# Refining a minibinder against phosphoribosyl 1,2-cyclic phosphodiesterase

The target, phosphoribosyl 1,2-cyclic phosphodiesterase, is represented by this sequence: MRICPIASGSSGNCIYVGSDDTHLIVDCGISGKRATAGINSLDISMDDISGILVTHEHTDHIGGLGVLARRYGIPIFTTPMTADAILRSPGIGKIDPCLFNDVSPDVPFMIGDIEINPLRVSHDAIDPVAYRFKSGSSKGAVVTDLGFYNDYIVEGLKGLDVLMIESNHDINMLQVGPYPYPLKQRILSDKGHLSNESAGKLLCEVLHDDMKHIILGHLSHENNLPELAFESVRAEITVSDIPYNGGDFPISVAKRHEPSLCVGF

The starting design is a 75-residue minibinder: MSEIERVLESLYERIQRRRRRAGDGDAGVRASLDRFELLAEAYFVLYGEASARGDDAQMSRLLQAFRSLRDRVSQ

Modelled complex:
Amino acid sequence: MRICPIASGSSGNCIYVGSDDTHLIVDCGISGKRATAGINSLDISMDDISGILVTHEHTDHIGGLGVLARRYGIPIFTTPMTADAILRSPGIGKIDPCLFNDVSPDVPFMIGDIEINPLRVSHDAIDPVAYRFKSGSSKGAVVTDLGFYNDYIVEGLKGLDVLMIESNHDINMLQVGPYPYPLKQRILSDKGHLSNESAGKLLCEVLHDDMKHIILGHLSHENNLPELAFESVRAEITVSDIPYNGGDFPISVAKRHEPSLCVGF
Amino acid sequence: MSEIERVLESLYERIQRRRRRAGDGDAGVRASLDRFELLAEAYFVLYGEASARGDDAQMSRLLQAFRSLRDRVSQ
């Protein structure tokens, strides 16, 4: 399988996930033009996309969805509550309701040769999920917006070859940064976003000897830096009471404005 | 001595003070202090890179965040 962040951050998210035979998009919060260009850079046509999985209804995850749906007729997979919120979203435009396919947390389903398991997440949205993927022996997950993790999330993210996980902010940069106090409190809440430290701590719960790659994503432009997210997560792995050091696993940081490293597994 | 160097010295001084108070027997405190030290090194390198580019806005943000990190060590 492959995971490629086409765009990641508060200005828009779009992640490619696929096998040799099945090609999926997770969220589309960027323009249809940028999404198409990103997919084409992987030598894949938009006509070969079998589905768009939507995590939740925030604009940075759905802003370009309407354009893709109208232009390419691609099936949309999300929870019933998220689908309703998308259809009521200002500026989404007309989307054929027949394109929507209901998913439920903890109920696996197939698109082509990819098994998808939606995981319930803690985030300030109507019914937010993350997605775990399996094709043959290959296992991956994409977790873009997560405010809090518990044993349910830890269990759902065990045994993966590749994990894309949110590393939204450096706590210190957030606290001294320019955001209004209510926004800072929302980001820090259990329904907000993982800090770099919290992302590292979650990784320490799910790392194993056969883990192949970690992708850090959904970085705040104002309250983070790629190098700081990278070093913070590595620091957590090194200092934790686990049999690993921060250098033991390949870690990449998803880019905001261009396609990132395409990770095969 | 630049301002970032003064903050770094103050941070290491606080880390050493906390290490002396904690002694050898608290693995959780040791891990926390080692984390602060690793993060301090990252901030210092990133500030130096911003300085080499003349990125005054980024230097200011990093310096403020580094002071915040230092202040958390005293707790």

The binder lays its second and third helices across a largely helical site. Helix 2 follows the target from E227 to V239, where nonpolar side chains lie among acidic ones. Helix 3 meets target residues N172, M173, Q175 and V176, along with the loop residue L225. Throughout, positions up to 75 are the binder's, and those from 170 upward are the target's.

All structures and effects on binding described here are computed, and none has been tested by experiment. Each candidate is made from the baseline, the best design so far, and its replacements are carried forward only if it improves on that design.

## R35Y + L46I + L62R

Binder R35 forms a salt bridge with target E236 and touches E197 and V239. L46 rests against E227 and L228, while L62 grazes L225. Against the baseline, this candidate's predicted binding is far worse. No reliable bound arrangement emerges. Loss of the salt bridge is a plausible cause, but the replacements cannot be judged separately.

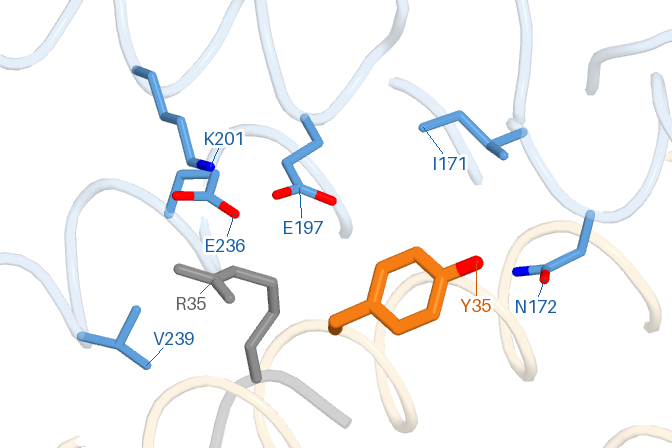
R35Y overlaid on the baseline pose, with the old side chain gray, the new one orange, and target residues including E197, K201 and E236 blue. Here and below, any dashes link polar atoms that lie close in one sampled model; the description keeps to bonds found in a majority of the models.

## R35Y + Q64K

R35 pairs with E236, and Q64 lies against V176. The computed outcome is a large loss of binding. The binder again finds no dependable placement, which casts suspicion on the shared R35Y without isolating it.

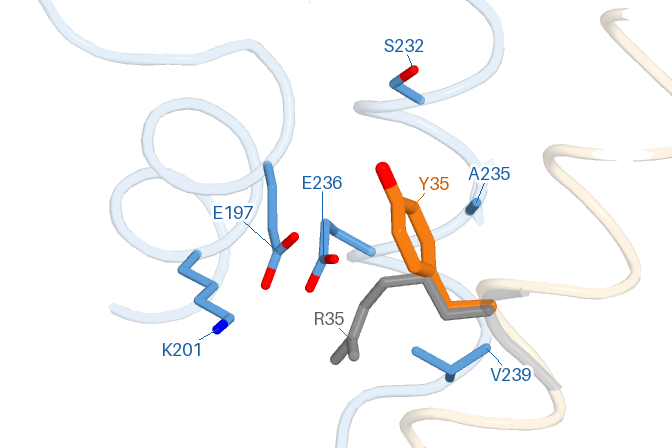
R35Y overlaid on the baseline pose near target E197, E236 and V239.

## Q58R + A65L

Q58 touches L225, and the small A65 sits against N172 and M173. In the model, these replacements seem to diminish affinity sharply. The complex is too uncertain to interpret, though leucine may need more room than position 65 offers.

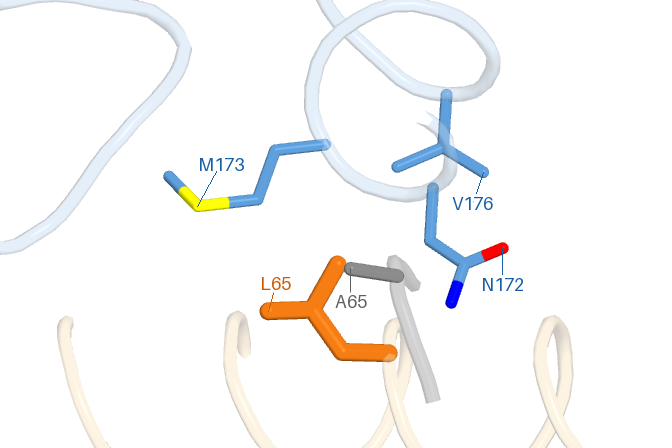
A65L beside target N172, M173 and V176.

## L38F + Y43K + Q58W

L38 contacts A235, and Q58 contacts L225. Y43 leans on L228 and hydrogen bonds to D170 and N172. Should the binder carry these replacements, its affinity is expected to fall steeply. No trustworthy pose results. Lysine probably cannot replace tyrosine's ring and hydroxyl, and the new aromatic groups may add crowding.

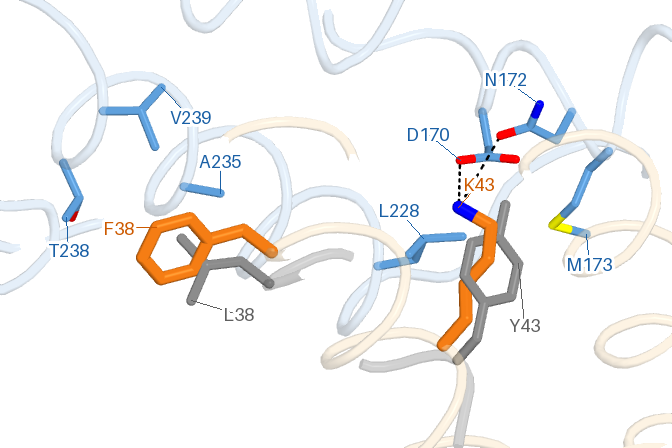
Y43K and L38F with target D170, N172, L228 and A235.

## A42I + L69K + R72F

A42 touches E231. L69 rests on N172 and makes a backbone hydrogen bond to it, while R72 hydrogen bonds to N172 and Q175. Compared with the baseline, modelled binding is judged far worse. The binder's position is unresolved, so crowding at 42 and disrupted bonding around N172 are only possible explanations.

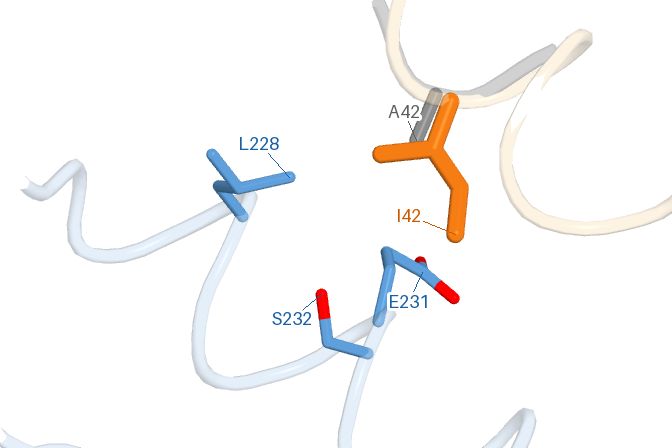
A42I near target L228, E231 and S232.

## L46I

L46 lies against E227 and L228. The predicted outcome is a gain in binding, and L46I enters the baseline. Isoleucine keeps the same partners, while R72 loses its hydrogen bond to N172. The contacts do not explain the gain, although branching nearer the backbone may fit this surface better.

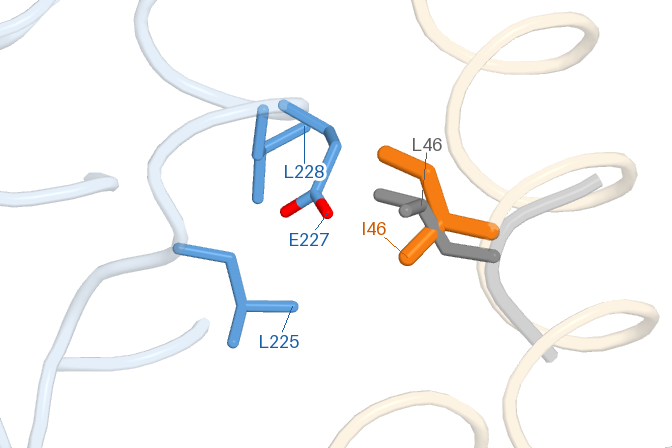
L46I beside target L225, E227 and L228.

## R35K + Y43L + Q58N

R35 pairs with E236, Y43 bonds to D170 and N172, and Q58 touches L225. Together the replacements appear to weaken predicted affinity greatly. K35 forms salt bridges with E197 and E236, but L43 keeps only the L228 contact, N58 scarcely reaches L225, and the L69 backbone bond disappears. The added charge pairing apparently cannot offset these losses.

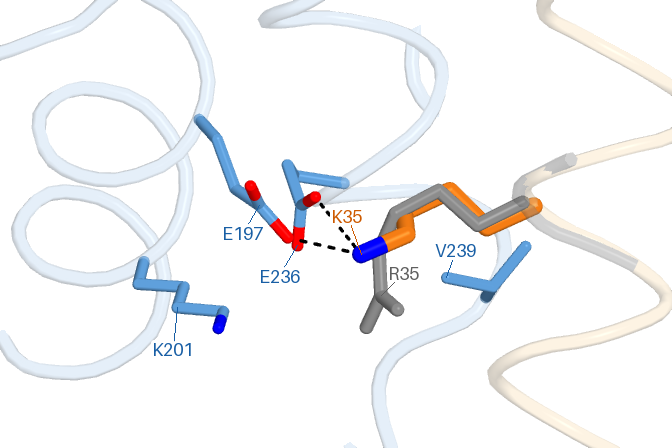
R35K among target E197, K201, E236 and V239.

## S68L + D71E

S68 hydrogen bonds to N172 and Q175, whereas D71 has no persistent target contact. With both replaced, affinity is expected to fall. L68 touches N172, Q175 and V176 without hydrogen bonding, and E71 remains unengaged. R72 regains its bond to N172, but L69 loses its own. The serine hydroxyl may matter more than added contact surface.

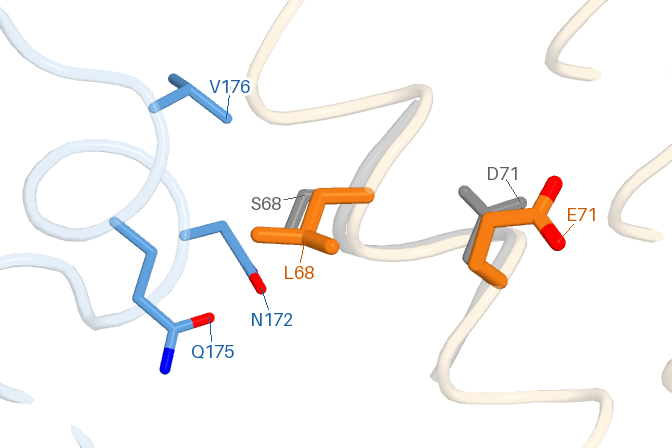
S68L and D71E with target N172, Q175 and V176.

## L39Q + R61H + A65S

L39 rests on S232, R61 bonds to the backbone of E222, and A65 meets N172 and M173. This candidate's computed binding is worse than the baseline's. Q39 leaves S232 and only brushes E197, while H61 bonds to the backbone of M173 instead of E222. S65 keeps alanine's neighbors, but the L69 backbone bond is lost. Poorer packing and release of the E222 loop could both contribute.

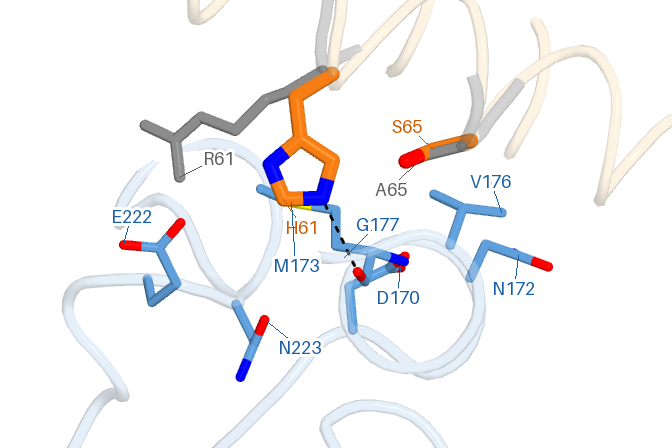
R61H and A65S near target N172, M173 and E222.

## L39F + Y43V

L39 contacts S232, and Y43 links D170, N172 and L228. The modelled result is a severe loss of binding. No credible complex is obtained. Valine lacks tyrosine's reach and hydroxyl, a likely handicap, though the larger F39 may also interfere.

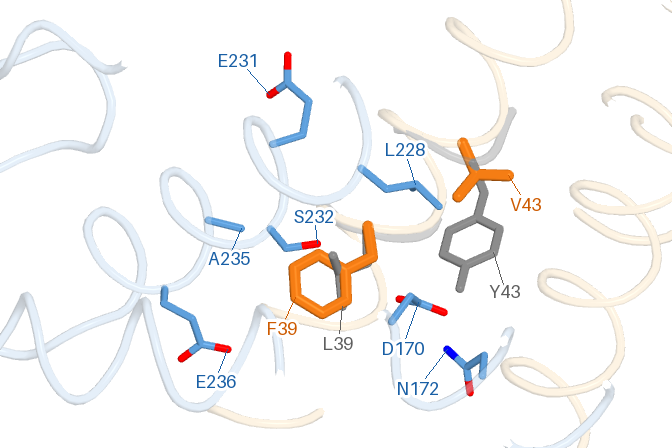
L39F and Y43V with target D170, N172, L228 and S232.

## Y43K + I46K + S68Q

Y43 and S68 both bond to N172, and I46 touches E227 and L228. These replacements seem to cut computed affinity drastically. The pose is uncertain. Lysines might appear suited to the acidic D170 and E227, but they probably cover the nonpolar L228 poorly.

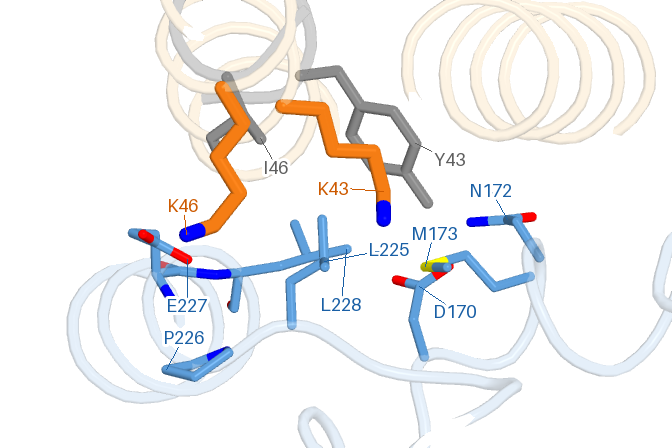
I46K and Y43K overlaid on the baseline pose near target D170, E227 and L228.

## S68L

S68 supplies hydrogen bonds to N172 and Q175. Should the binder carry S68L alone, its predicted affinity will fall. Leucine again trades those bonds for packing that extends to V176, and R72 gains a bond to N172 as L69 loses one. S68L is thus unfavorable without D71E, suggesting that these target amides prefer a small polar partner.

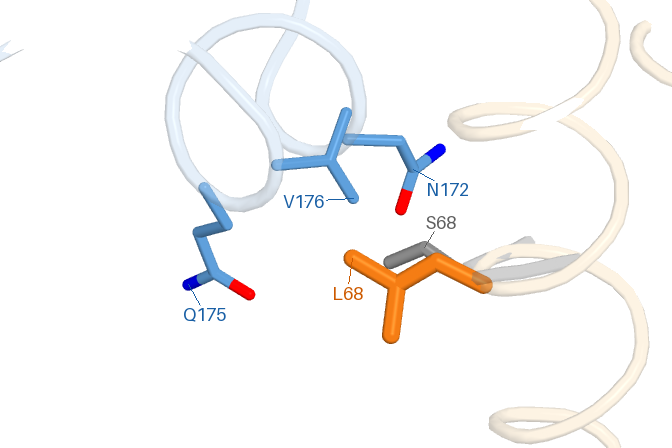
S68L beside target N172, Q175 and V176.

## D34R + E37S + L69Q

D34 skims V239, E37 has no regular target partner, and L69 both packs against and bonds to N172. Relative to the baseline, binding is predicted to be far worse. R34 rests on V239, and S37 stays unengaged. Q69 hydrogen bonds to N172, but leucine's packing and backbone bond are gone, and the new bond may be a poor substitute.

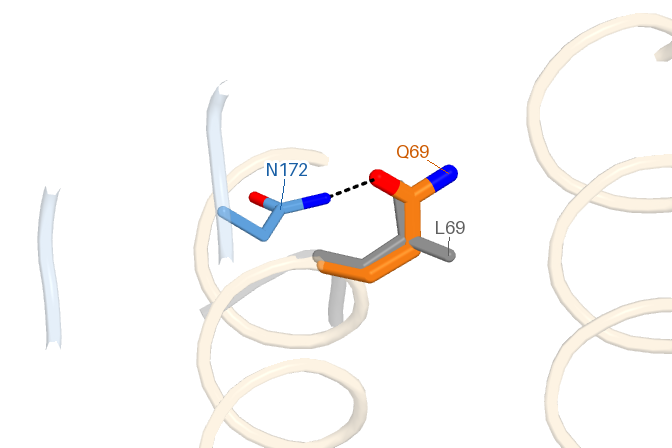
L69Q beside target N172.

## A31R + Q58T

A31 only just reaches V239, and Q58 lies on L225. The computed outcome is stronger binding, so both replacements join the baseline. R31 lies against V239 and S240, while T58 retains L225. Arginine's length may extend the interface, although threonine could share the credit.

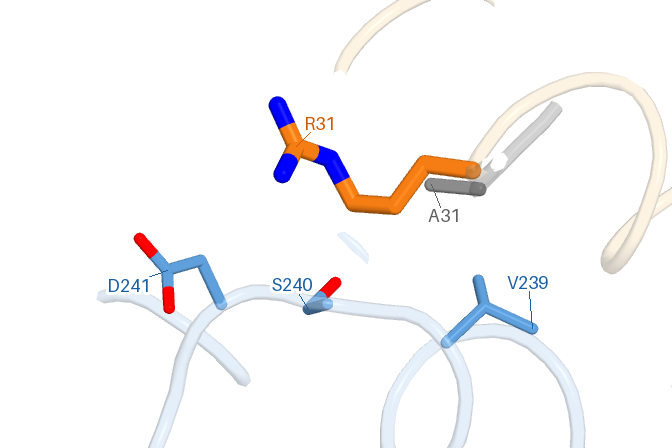
A31R near target V239, S240 and D241.

## L38V + Y43E

L38 now spans A235 and T238, and Y43 still bonds to D170 and N172. The pair seems to diminish modelled affinity greatly. V38 loses T238. E43 keeps L228 but gives up tyrosine's hydrogen bonds and brings negative charge near D170. The R35 contact with V239 and the L69 backbone bond also vanish. Repulsion probably compounds the thinner packing.

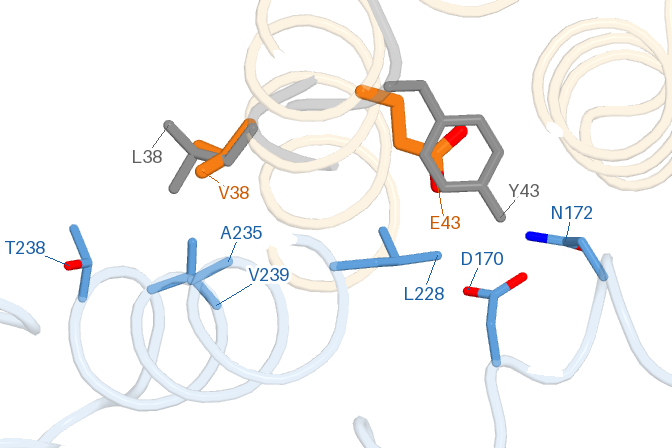
Y43E and L38V with target D170, N172, A235 and T238.

## L38S + Q64L

L38 covers A235 and T238, and Q64 touches V176. If both are replaced in this way, affinity is expected to drop sharply. S38 makes only glancing contact with A235 and V239, while L64 keeps V176. R31 gains D241, but L69 loses its backbone bond. As with valine, shortening residue 38 likely leaves the target helix poorly covered.

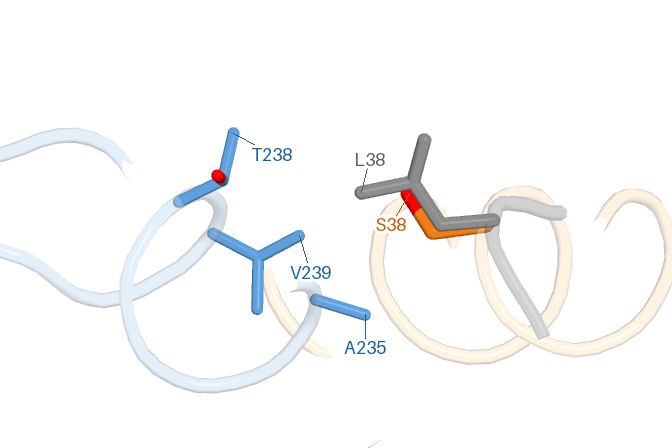
L38S beside target A235, T238 and V239.

## A40G + Q64M + R72K

A40 has no lasting target contact, and Q64 meets V176. In this baseline, R72 bonds to N172 and forms a salt bridge with E197. The candidate's predicted binding is judged better, and all three replacements are kept. G40 stays out of contact, M64 rests on V176, and K72 bonds to N172 and Q175 without the salt bridge. Methionine may suit the nonpolar valine, and lysine the neighboring amides, but neither effect is isolated.

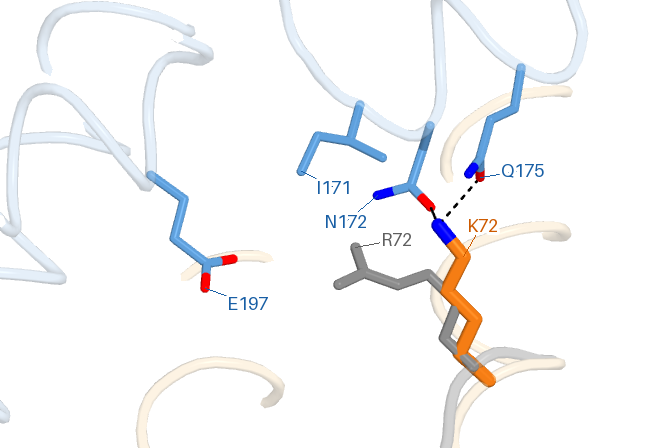
R72K among target I171, N172, Q175 and E197.

## D34R + A52E

D34 lies against V239, and A52 has no consistent target partner. The modelled outcome is no real change in binding, so the baseline stands. R34 keeps V239, E52 stays unengaged, and Y43 adds packing against D170. The apparent tolerance of D34R points toward L69Q or E37S as the source of the earlier loss.

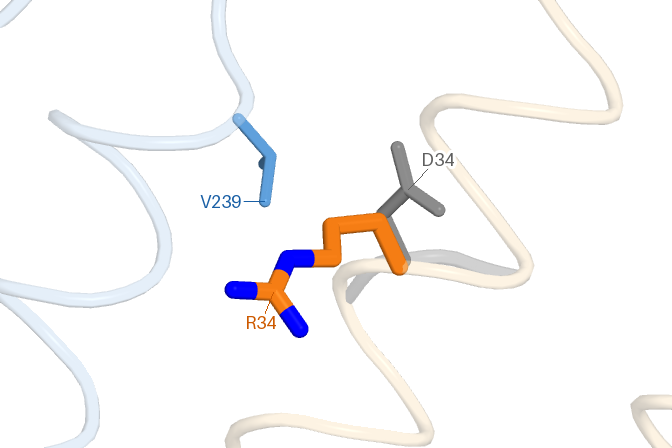
D34R beside target V239.

## The resulting design

The best design carries A31R + A40G + L46I + Q58T + Q64M + R72K. It is predicted to bind far better than the starting design, and its interface is modelled with confidence.

Its sequence is: MSEIERVLESLYERIQRRRRRAGDGDAGVRRSLDRFELLGEAYFVIYGEASARGDDATMSRLLMAFRSLRDKVSQ

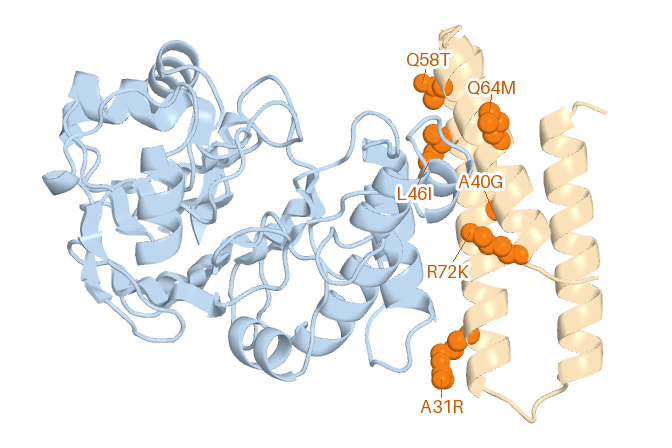
The final complex, with the target pale blue, the binder pale orange, and side chains that differ from the start shown as orange spheres.

## What this target wants from a binder

The predictions favor a polar network centered on target N172. Binder Y43 reaches it and D170 while covering L228, and a small polar S68, a leucine at 69 and a hydrogen bond donor such as K72 complete the arrangement. Every candidate that replaces Y43 or loses the L69 backbone bond fares worse, although only S68L is examined alone among them.

Along helix 2, the favored pattern is leucine at 38 and 39, alanine at 42, and isoleucine at 46, the only improvement traced to a single replacement. A positive R35 pairs with target E236, and a long R31 reaches V239 and S240. On helix 3, the best model places T58 on L225, R61 against the loop backbone around E222, nonpolar M64 on V176, and a small A65 against N172 and M173.

The predictions argue against leucine at 68 and, less directly, against short side chains at 38, charge at 43, tyrosine at 35, polar replacements at 69, and added bulk at 42 or 65. They favor adjusting the surrounding packing while preserving the hydrogen bonds that Y43, S68 and L69 make to N172.